A Minibinder for the Chi Subunit of DNA Polymerase III

The starting design was a 64-residue minibinder with two helices, set against the chi subunit of DNA polymerase III from Gammaproteobacteria. Its structures and all the outcomes below were computed, with nothing measured in a laboratory.

Target sequence: MTRVDFYILADADPGQRDHYTCRLVEKAWRRGLRIFIHCADEADAAQLDERLWTFRDRAFLPHERSPGSDDTAVVLGSGDQPPATFDLLVNRAPEPPLFFSQFERVAEVVNQDPAVRDPGRRRFAFYRDRGYSLHHHRIEEAAA

Starting design: DEDEDDEDEEDDEEFLFLYFIQGLYDEYLEQRENGDDEKAEEALEELMEFLEEYLEYREELEEQ

In silico complex, binder last:
Amino acid sequence: MTRVDFYILADADPGQRDHYTCRLVEKAWRRGLRIFIHCADEADAAQLDERLWTFRDRAFLPHERSPGSDDTAVVLGSGDQPPATFDLLVNRAPEPPLFFSQFERVAEVVNQDPAVRDPGRRRFAFYRDRGYSLHHHRIEEAAA
Amino acid sequence: DEDEDDEDEEDDEEFLFLYFIQGLYDEYLEQRENGDDEKAEEALEELMEFLEEYLEYREELEEQ
Repeated sequence: MTRVDFYILADADPGQRDHYTCRLVEKAWRRGLRIFIHCADEADAAQLDERLWTFRDRAFLPHERSPGSDDTAVVLGSGDQPPATFDLLVNRAPEPPLFFSQFERVAEVVNQDPAVRDPGRRRFAFYRDRGYSLHHHRIEEAAA
Repeated sequence: DEDEDDEDEEDDEEFLFLYFIQGLYDEYLEQRENGDDEKAEEALEELMEFLEEYLEYREELEEQ
């Protein structure tokens, strides 16, 4: 049964949202999870792909664009359904992908920017109306 | 207080409702202050609709 976690950032900065997303993925990867990142479109995928290489000094987080090899634990896509071998879906698209329920867990990173929060509200309603388990995490100001 | 295994008494669904409701209200206030009456009215309409959903959710909880 898919569990949905909303991570709620205190600011509206798109850079901080991307940074937190990268750290969330890194933490899951270090725990041995396989992560599929569903990006909003090709431009989003390209931008996040680059950020994953550079979000921290000397960070090396192996990742590929979909379809990815069988050995790669972090894969970014923007439309195609991944194999059912992934543990965590990180959703960046306005709507949940049709295949979201094949994952044990979905991560939704939202903040105070209306352009992010409004689609997030619609996804919250979508998950709620279908009875999925919902959880929230307030993310306080990170140490600067 | 402690990290006892508190039940998930933190009502996740209610918290998320209120987070999004607050967001719509803040959007309304911001657009009103910016003088964008059309966007302010859109935010207000969405707020009222979402408040109705929240109130229905609260009513269902009280029936249980």

The binder's first helix lay across target strands carrying F6, I8, V110 and H136 and a target helix carrying R117, R121, F124 and R128. It presented a largely nonpolar face made of F15, L16, F17, Y19, F20 and L24. At one end, binder D12 hydrogen-bonded to target H136, and E13 formed a salt bridge with target R128. At the other, binder E27 paired with target R117. The second helix contributed E46 and F50 at target R121, and Y57 at target R128.

Each candidate carried binder mutations made on the working design, the best so far, and was compared with it.

With F15K, L16K, G23R and E60Q, predicted binding came out far weaker than for the starting design, and no reliable pose emerged. Binder F15 had rested on target I8, H136 and R138, and L16 on target F6, F124 and H136. Burying lysines on these largely nonpolar surfaces was probably costly, although the other mutations may have contributed.

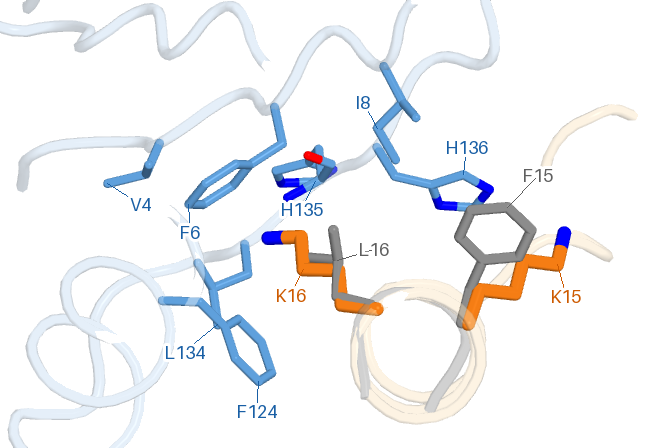
L16K and F15K laid onto the earlier pose near target F6, I8, F124 and H136, with old side chains gray, new ones orange and target residues blue. The close-ups each come from a single predicted structure, whose polar contacts are dashed; the discussion ignores those that don't recur across predictions.

With F15M and G23W, the binder was predicted to grip far worse, without a dependable pose. The backbone of binder G23 had hydrogen-bonded to target R117, a close approach that tryptophan might obstruct. Methionine also removed the flat ring at position 15.

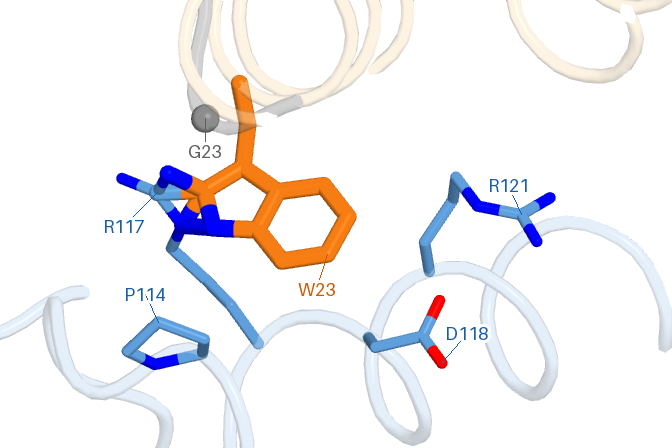
G23W near target P114, R117, D118 and R121.

According to the prediction, D12H, F17D, L24Y and F50V made the binder far worse at holding the target, and its placement became uncertain. Binder F17 and F50 had both covered target F124. A charged aspartate and a short valine would probably cover that ring poorly, while the other mutations altered contacts with target H136 and R121.

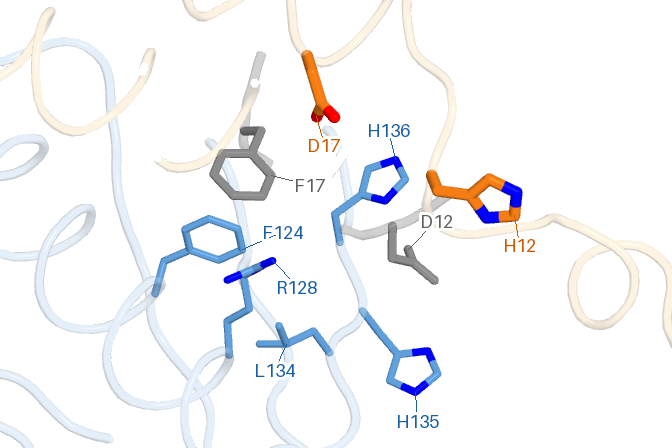
D12H and F17D laid onto the earlier pose near target F124, R128 and H136.

After Y19F and Y57D, the expected affinity was far lower, with no trustworthy pose. Binder Y19 had packed against target I8, V110 and R117 and hydrogen-bonded to the backbone of N111. Phenylalanine kept the ring but lacked the hydroxyl, while aspartate removed the ring beside target R128. Either loss could have mattered.

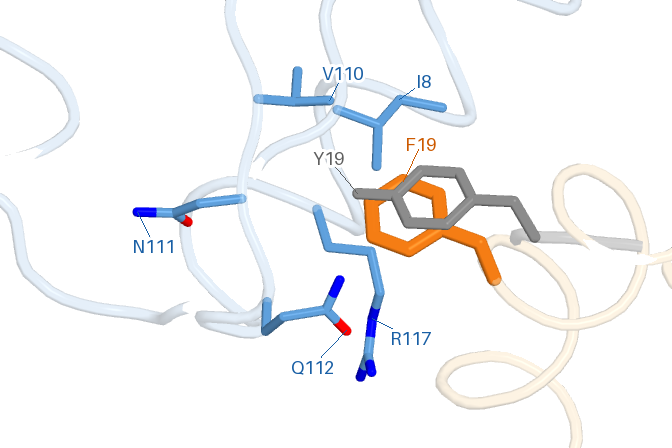
Y19F near target I8, V110, N111 and R117.

The predicted effect of D12E, Y19L, L24V and E27H on binding was strongly negative, and the pose was unresolved. Leucine could not reproduce the hydrogen bond of binder Y19, valine shortened the side chain against target R121, and histidine replaced the acidic partner of target R117.

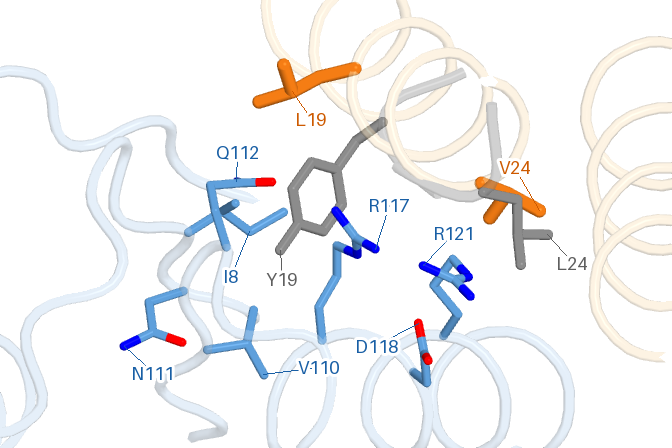
Y19L and L24V near target I8, V110, R117 and R121.

D12S and Y57F strengthened the modelled interaction. Binder S12 kept the aspartate's hydrogen bonds to target H136, including the one to its backbone, and lay against H135 and H136, so a small neutral side chain seemed sufficient. Binder F57 only grazed target R128, where tyrosine had packed. The contacts did not clearly explain the gain, but both mutations entered the working design.

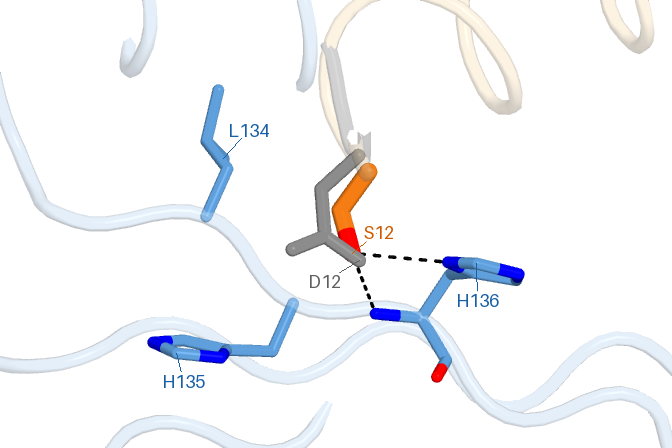
D12S near target L134, H135 and H136.

With E2S, D6E, M48F and F50M, predicted binding came out about equal to that of the working design, which was retained. Binder positions 2, 6 and 48 made no lasting target contact. M50 lay against target R121 and F124 as phenylalanine had, suggesting that a long nonpolar side chain could substitute for the ring.

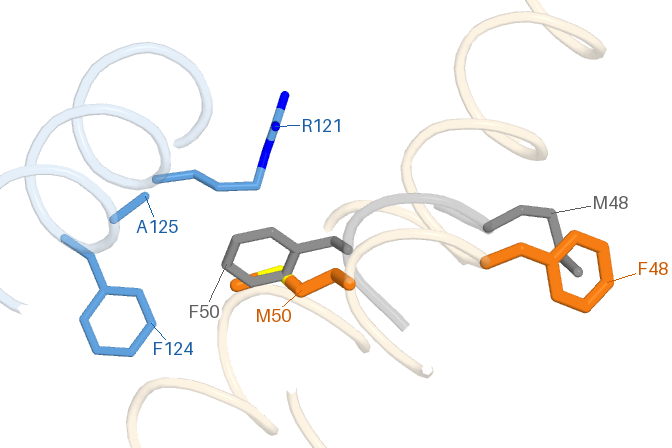
F50M and M48F, shown with target R121, F124 and A125.

With E27T and F57Q, the binder was expected to grip worse. In the working design, binder E27 no longer paired with target R117 but still sat near the like-charged D118. Threonine removed that charge and brushed target P114 and R117, while binder Q57 gained a hydrogen bond to target R128. These seemingly helpful changes left the decline unexplained.

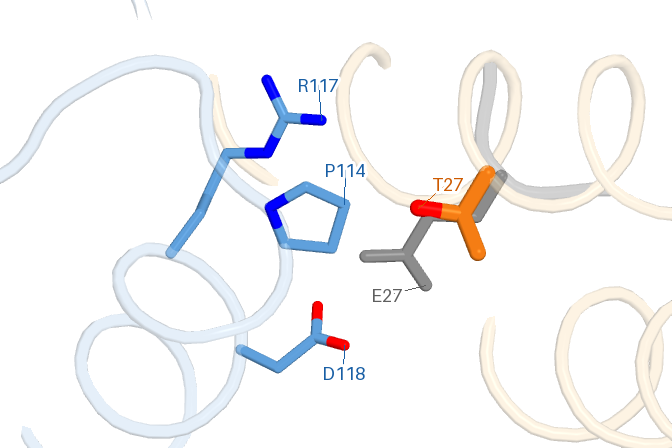
E27T near target P114, R117 and D118.

According to the prediction, E2D, D5I, F15W and E27Y made the binder no better or worse at holding the target. Binder W15 kept the contacts of phenylalanine, and Y27 rested on target P114. Near the binder's amino terminus, I5 reached target L24, A28 and R31, and D6 formed a salt bridge with that arginine. The wider interface brought no net benefit and was not carried forward.

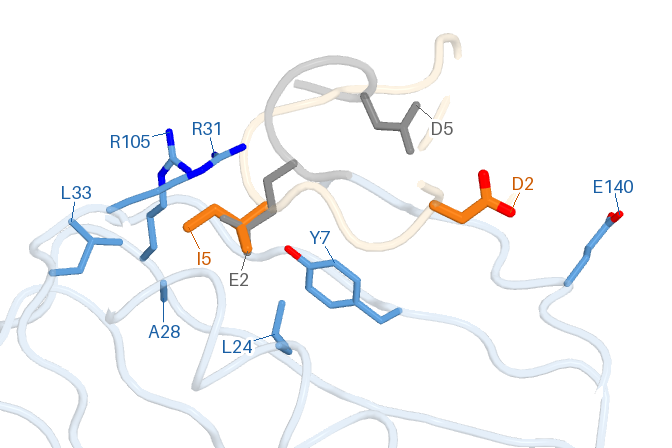
D5I and E2D, with the old binder laid onto the new pose, near target Y7, L24, A28 and R31.

After E2H and L16R, the computed affinity was far lower. Binder position 2 stayed clear of the target, making L16R the likely cause. Arginine still touched target F124 and H136 but lost F6, the pose shifted, and binder S12 lost its packing on target H135 and H136. The patch appeared poorly suited to a long, charged side chain.

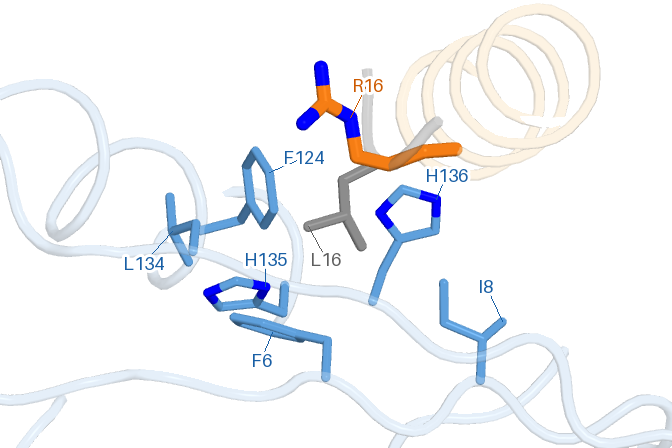
L16R near target F6, F124 and H136.

The predicted effect of E9V, R32M, E46K and E53M on binding was positive. Binder K46 exchanged the glutamate's salt bridge to target R121 for one to D118, and packed along R121 despite the positive charge there and on R122. Binder V9 lightly touched the target strand around L134, M53 grazed target A125 and R128, and M32 made no steady contact. Binder F50 also gained target A125. No mutation could be credited alone, and all four joined the working design.

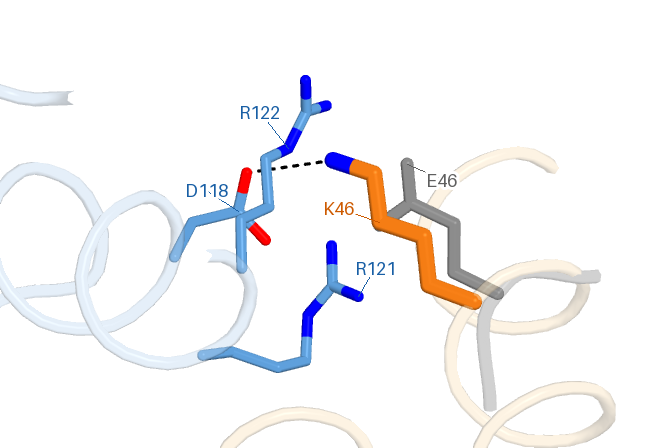
E46K near target D118, R121 and R122.

V9I, L16E, F17M and F20Y greatly weakened the modelled interaction. The binder took a different pose, with E16 touching only target H136, and I9 and M17 making no lasting contact. Binder F20 had nestled among target R117, G120, R121 and F124, whereas Y20 lay toward A125 and R128 and hydrogen-bonded to D129. That bond evidently did not compensate for the disrupted nonpolar core.

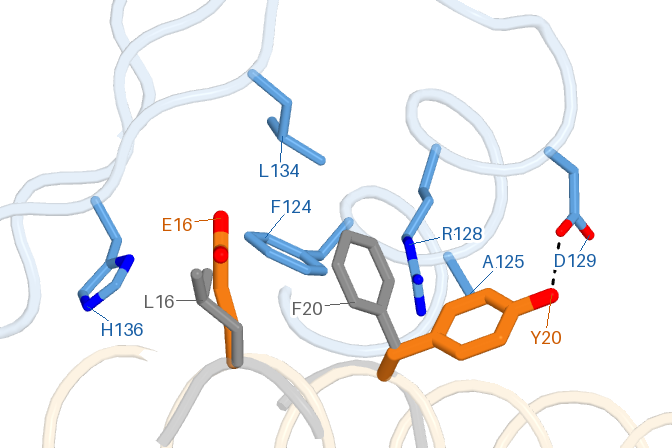
F20Y and L16E, with the old binder laid onto the new pose, near target F124, R128, D129 and H136.

With E2S and F15Y, predicted binding came out about level, and the working design stood. Binder Y15 kept target I8 and H136 but lost R138, while S2 only brushed target K27. As with tryptophan earlier, another aromatic ring seemed acceptable at position 15.

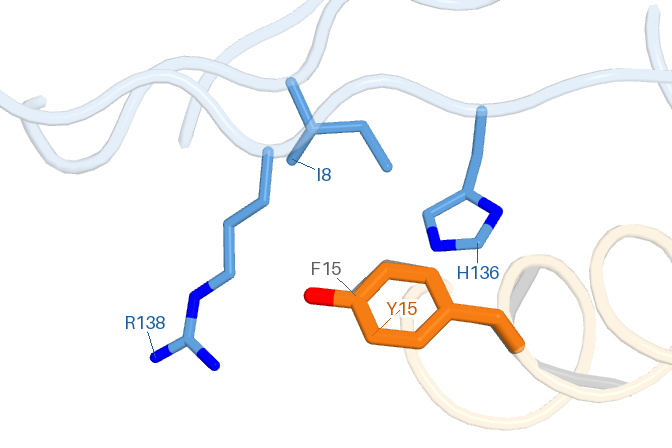
F15Y near target I8, H136 and R138.

With F15Y, Y19L, F20R and L24G, the binder was predicted to grip far worse and had no reliable pose. Since F15Y had been tolerated, the other mutations were the likelier causes. They removed the binder's tyrosine near target N111, introduced a positive charge at the site between target R117 and R121, and stripped away the leucine against R121.

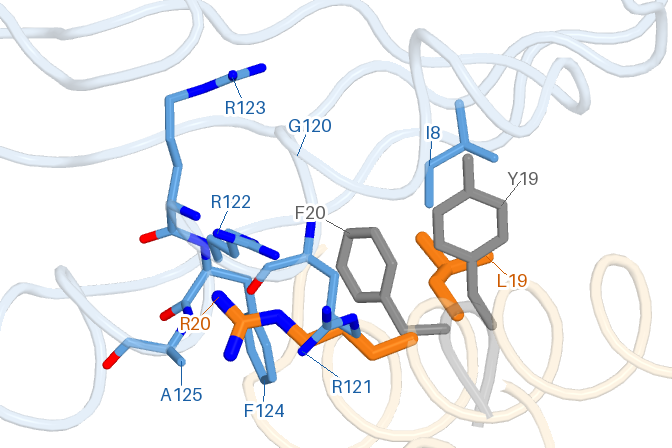
F20R and Y19L laid onto the earlier pose near target I8, G120, R121 and F124.

According to the prediction, F20Y and F50R made the binder far worse at holding the target, leaving its position uncertain. Both binder phenylalanines had packed against target R121 and F124. An added hydroxyl might have been hard to bury at position 20, and arginine at 50 might have been repelled by target R121.

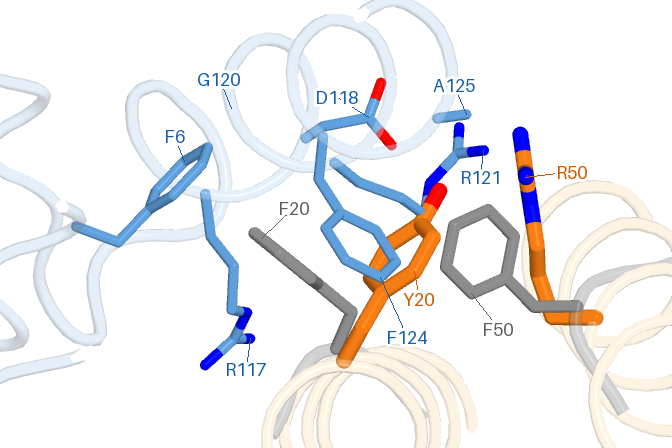
F20Y and F50R laid onto the earlier pose near target R117, R121 and F124.

After E4T, V9S, F15Y and F20W, the expected affinity was about the same, so the working design was kept. Binder W20 preserved the phenylalanine's contacts, reached target F6 and hydrogen-bonded to the backbone of R117, suggesting room for a larger ring. Binder S9 bonded to the backbone of target L134, Y15 held the usual contacts, and T4 stayed clear of the target.

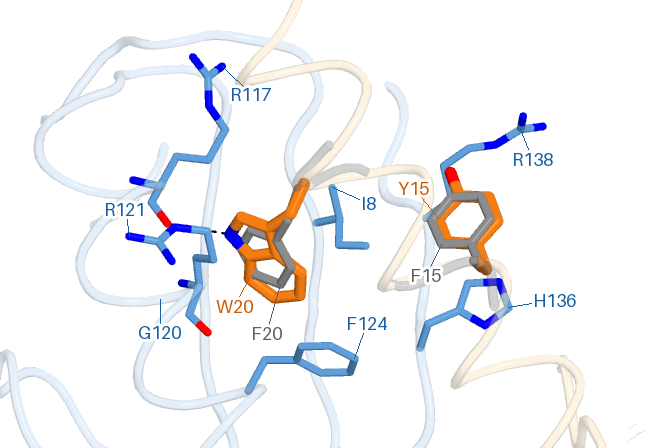
F20W and F15Y near target I8, R117, F124 and H136.

The predicted effect of D8E, F15Y, Y19D and F50L on binding was strongly negative, with no dependable pose. Binder D8 had made no steady contact, and Y15 was acceptable elsewhere. Y19D was a plausible cause because it replaced the ring against target I8 and V110 with a short acid, although F50L could have added to the loss.

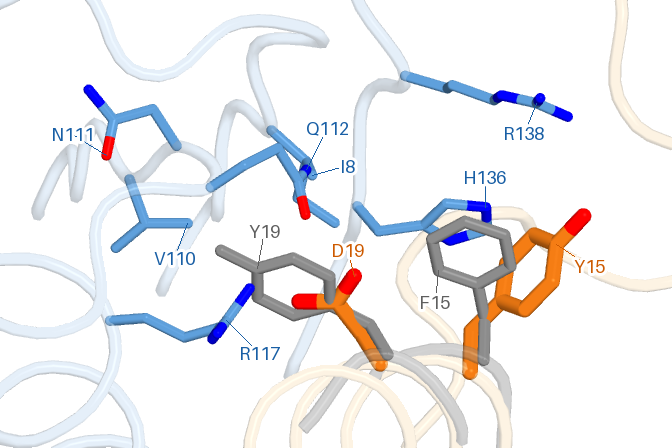
Y19D and F15Y laid onto the earlier pose near target I8, V110, N111 and H136.

L16F, F17W, K46H and M53K greatly weakened the modelled interaction. Binder F16 extended to target L134 and H135, and W17 kept target F124 and R128, but binder S12 lost its packing and its bond to the backbone of target H136. The larger rings may have pushed that end of the helix away. Binder H46 also gave up the salt bridge to target D118, and K53 made no lasting contact.

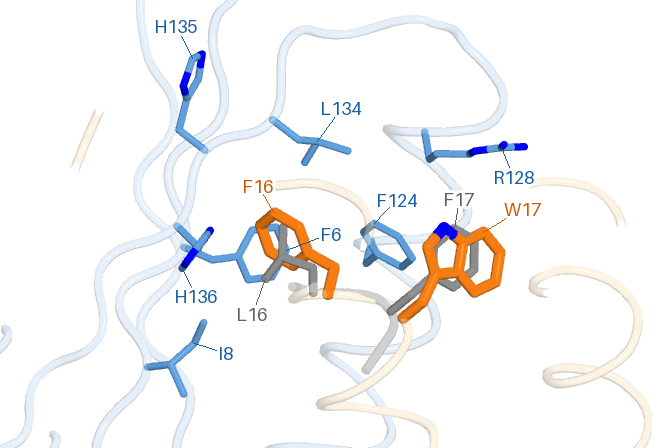
L16F and F17W near target F6, F124, R128 and H136.

With L16V and F20Q, predicted binding came out far weaker than for the working design, and no reliable pose remained. Valine shortened the binder's reach toward target F6, and glutamine replaced a ring with a polar amide. Together they probably left target F124 poorly covered.

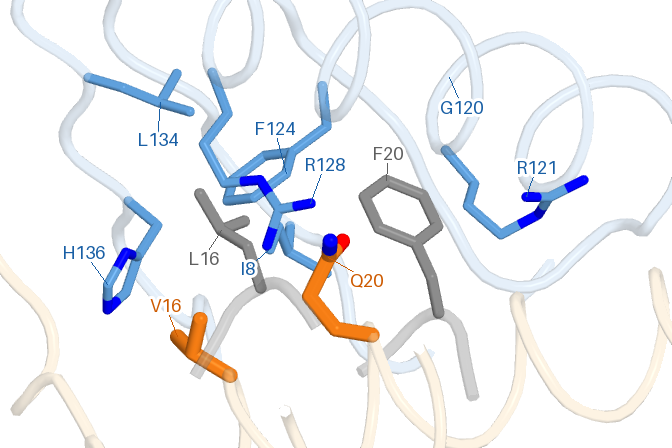
F20Q and L16V laid onto the earlier pose near target G120, R121, F124 and H136.

The best design overall carried E9V, D12S, R32M, E46K, E53M and Y57F. It had a confidently modelled interface and was predicted to bind better than the starting design.

Final design: DEDEDDEDVEDSEEFLFLYFIQGLYDEYLEQMENGDDEKAEEALEKLMEFLEMYLEFREELEEQ

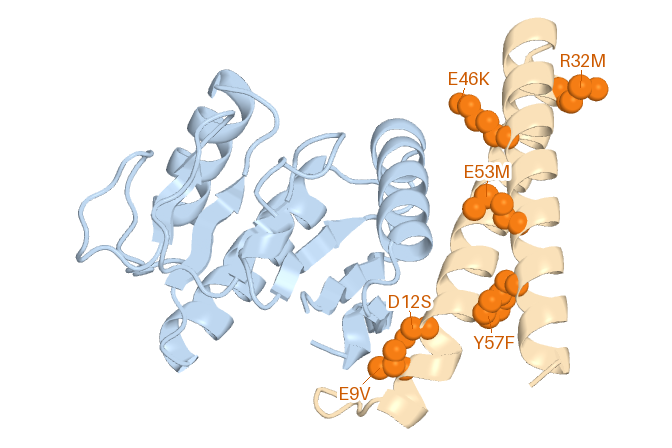
The whole final complex, with the target pale blue, the binder pale orange and side chains that differ from the start as orange spheres.

The predictions favored a nonpolar core over target F6, I8 and F124, with polar contacts at its rim. On the binder, this meant leucine at 16, phenylalanine at 17, phenylalanine or tryptophan at 20, and tyrosine at 19 to reach the backbone of target N111. Position 15 accepted phenylalanine, tyrosine or tryptophan, and position 50 phenylalanine or methionine. The best design also kept G23 and L24 against the target helix and E13 paired with target R128, with serine at 12 bonding to target H136 and lysine at 46 pairing with target D118.

The predictions argued against putting charge into the core or shrinking its side chains. Every candidate that replaced binder L16 or Y19, or put tyrosine at 20, fared far worse, although these mutations always came with others. Extra contacts alone were no guarantee of progress, and both predicted gains came from changing the rim while leaving the core intact.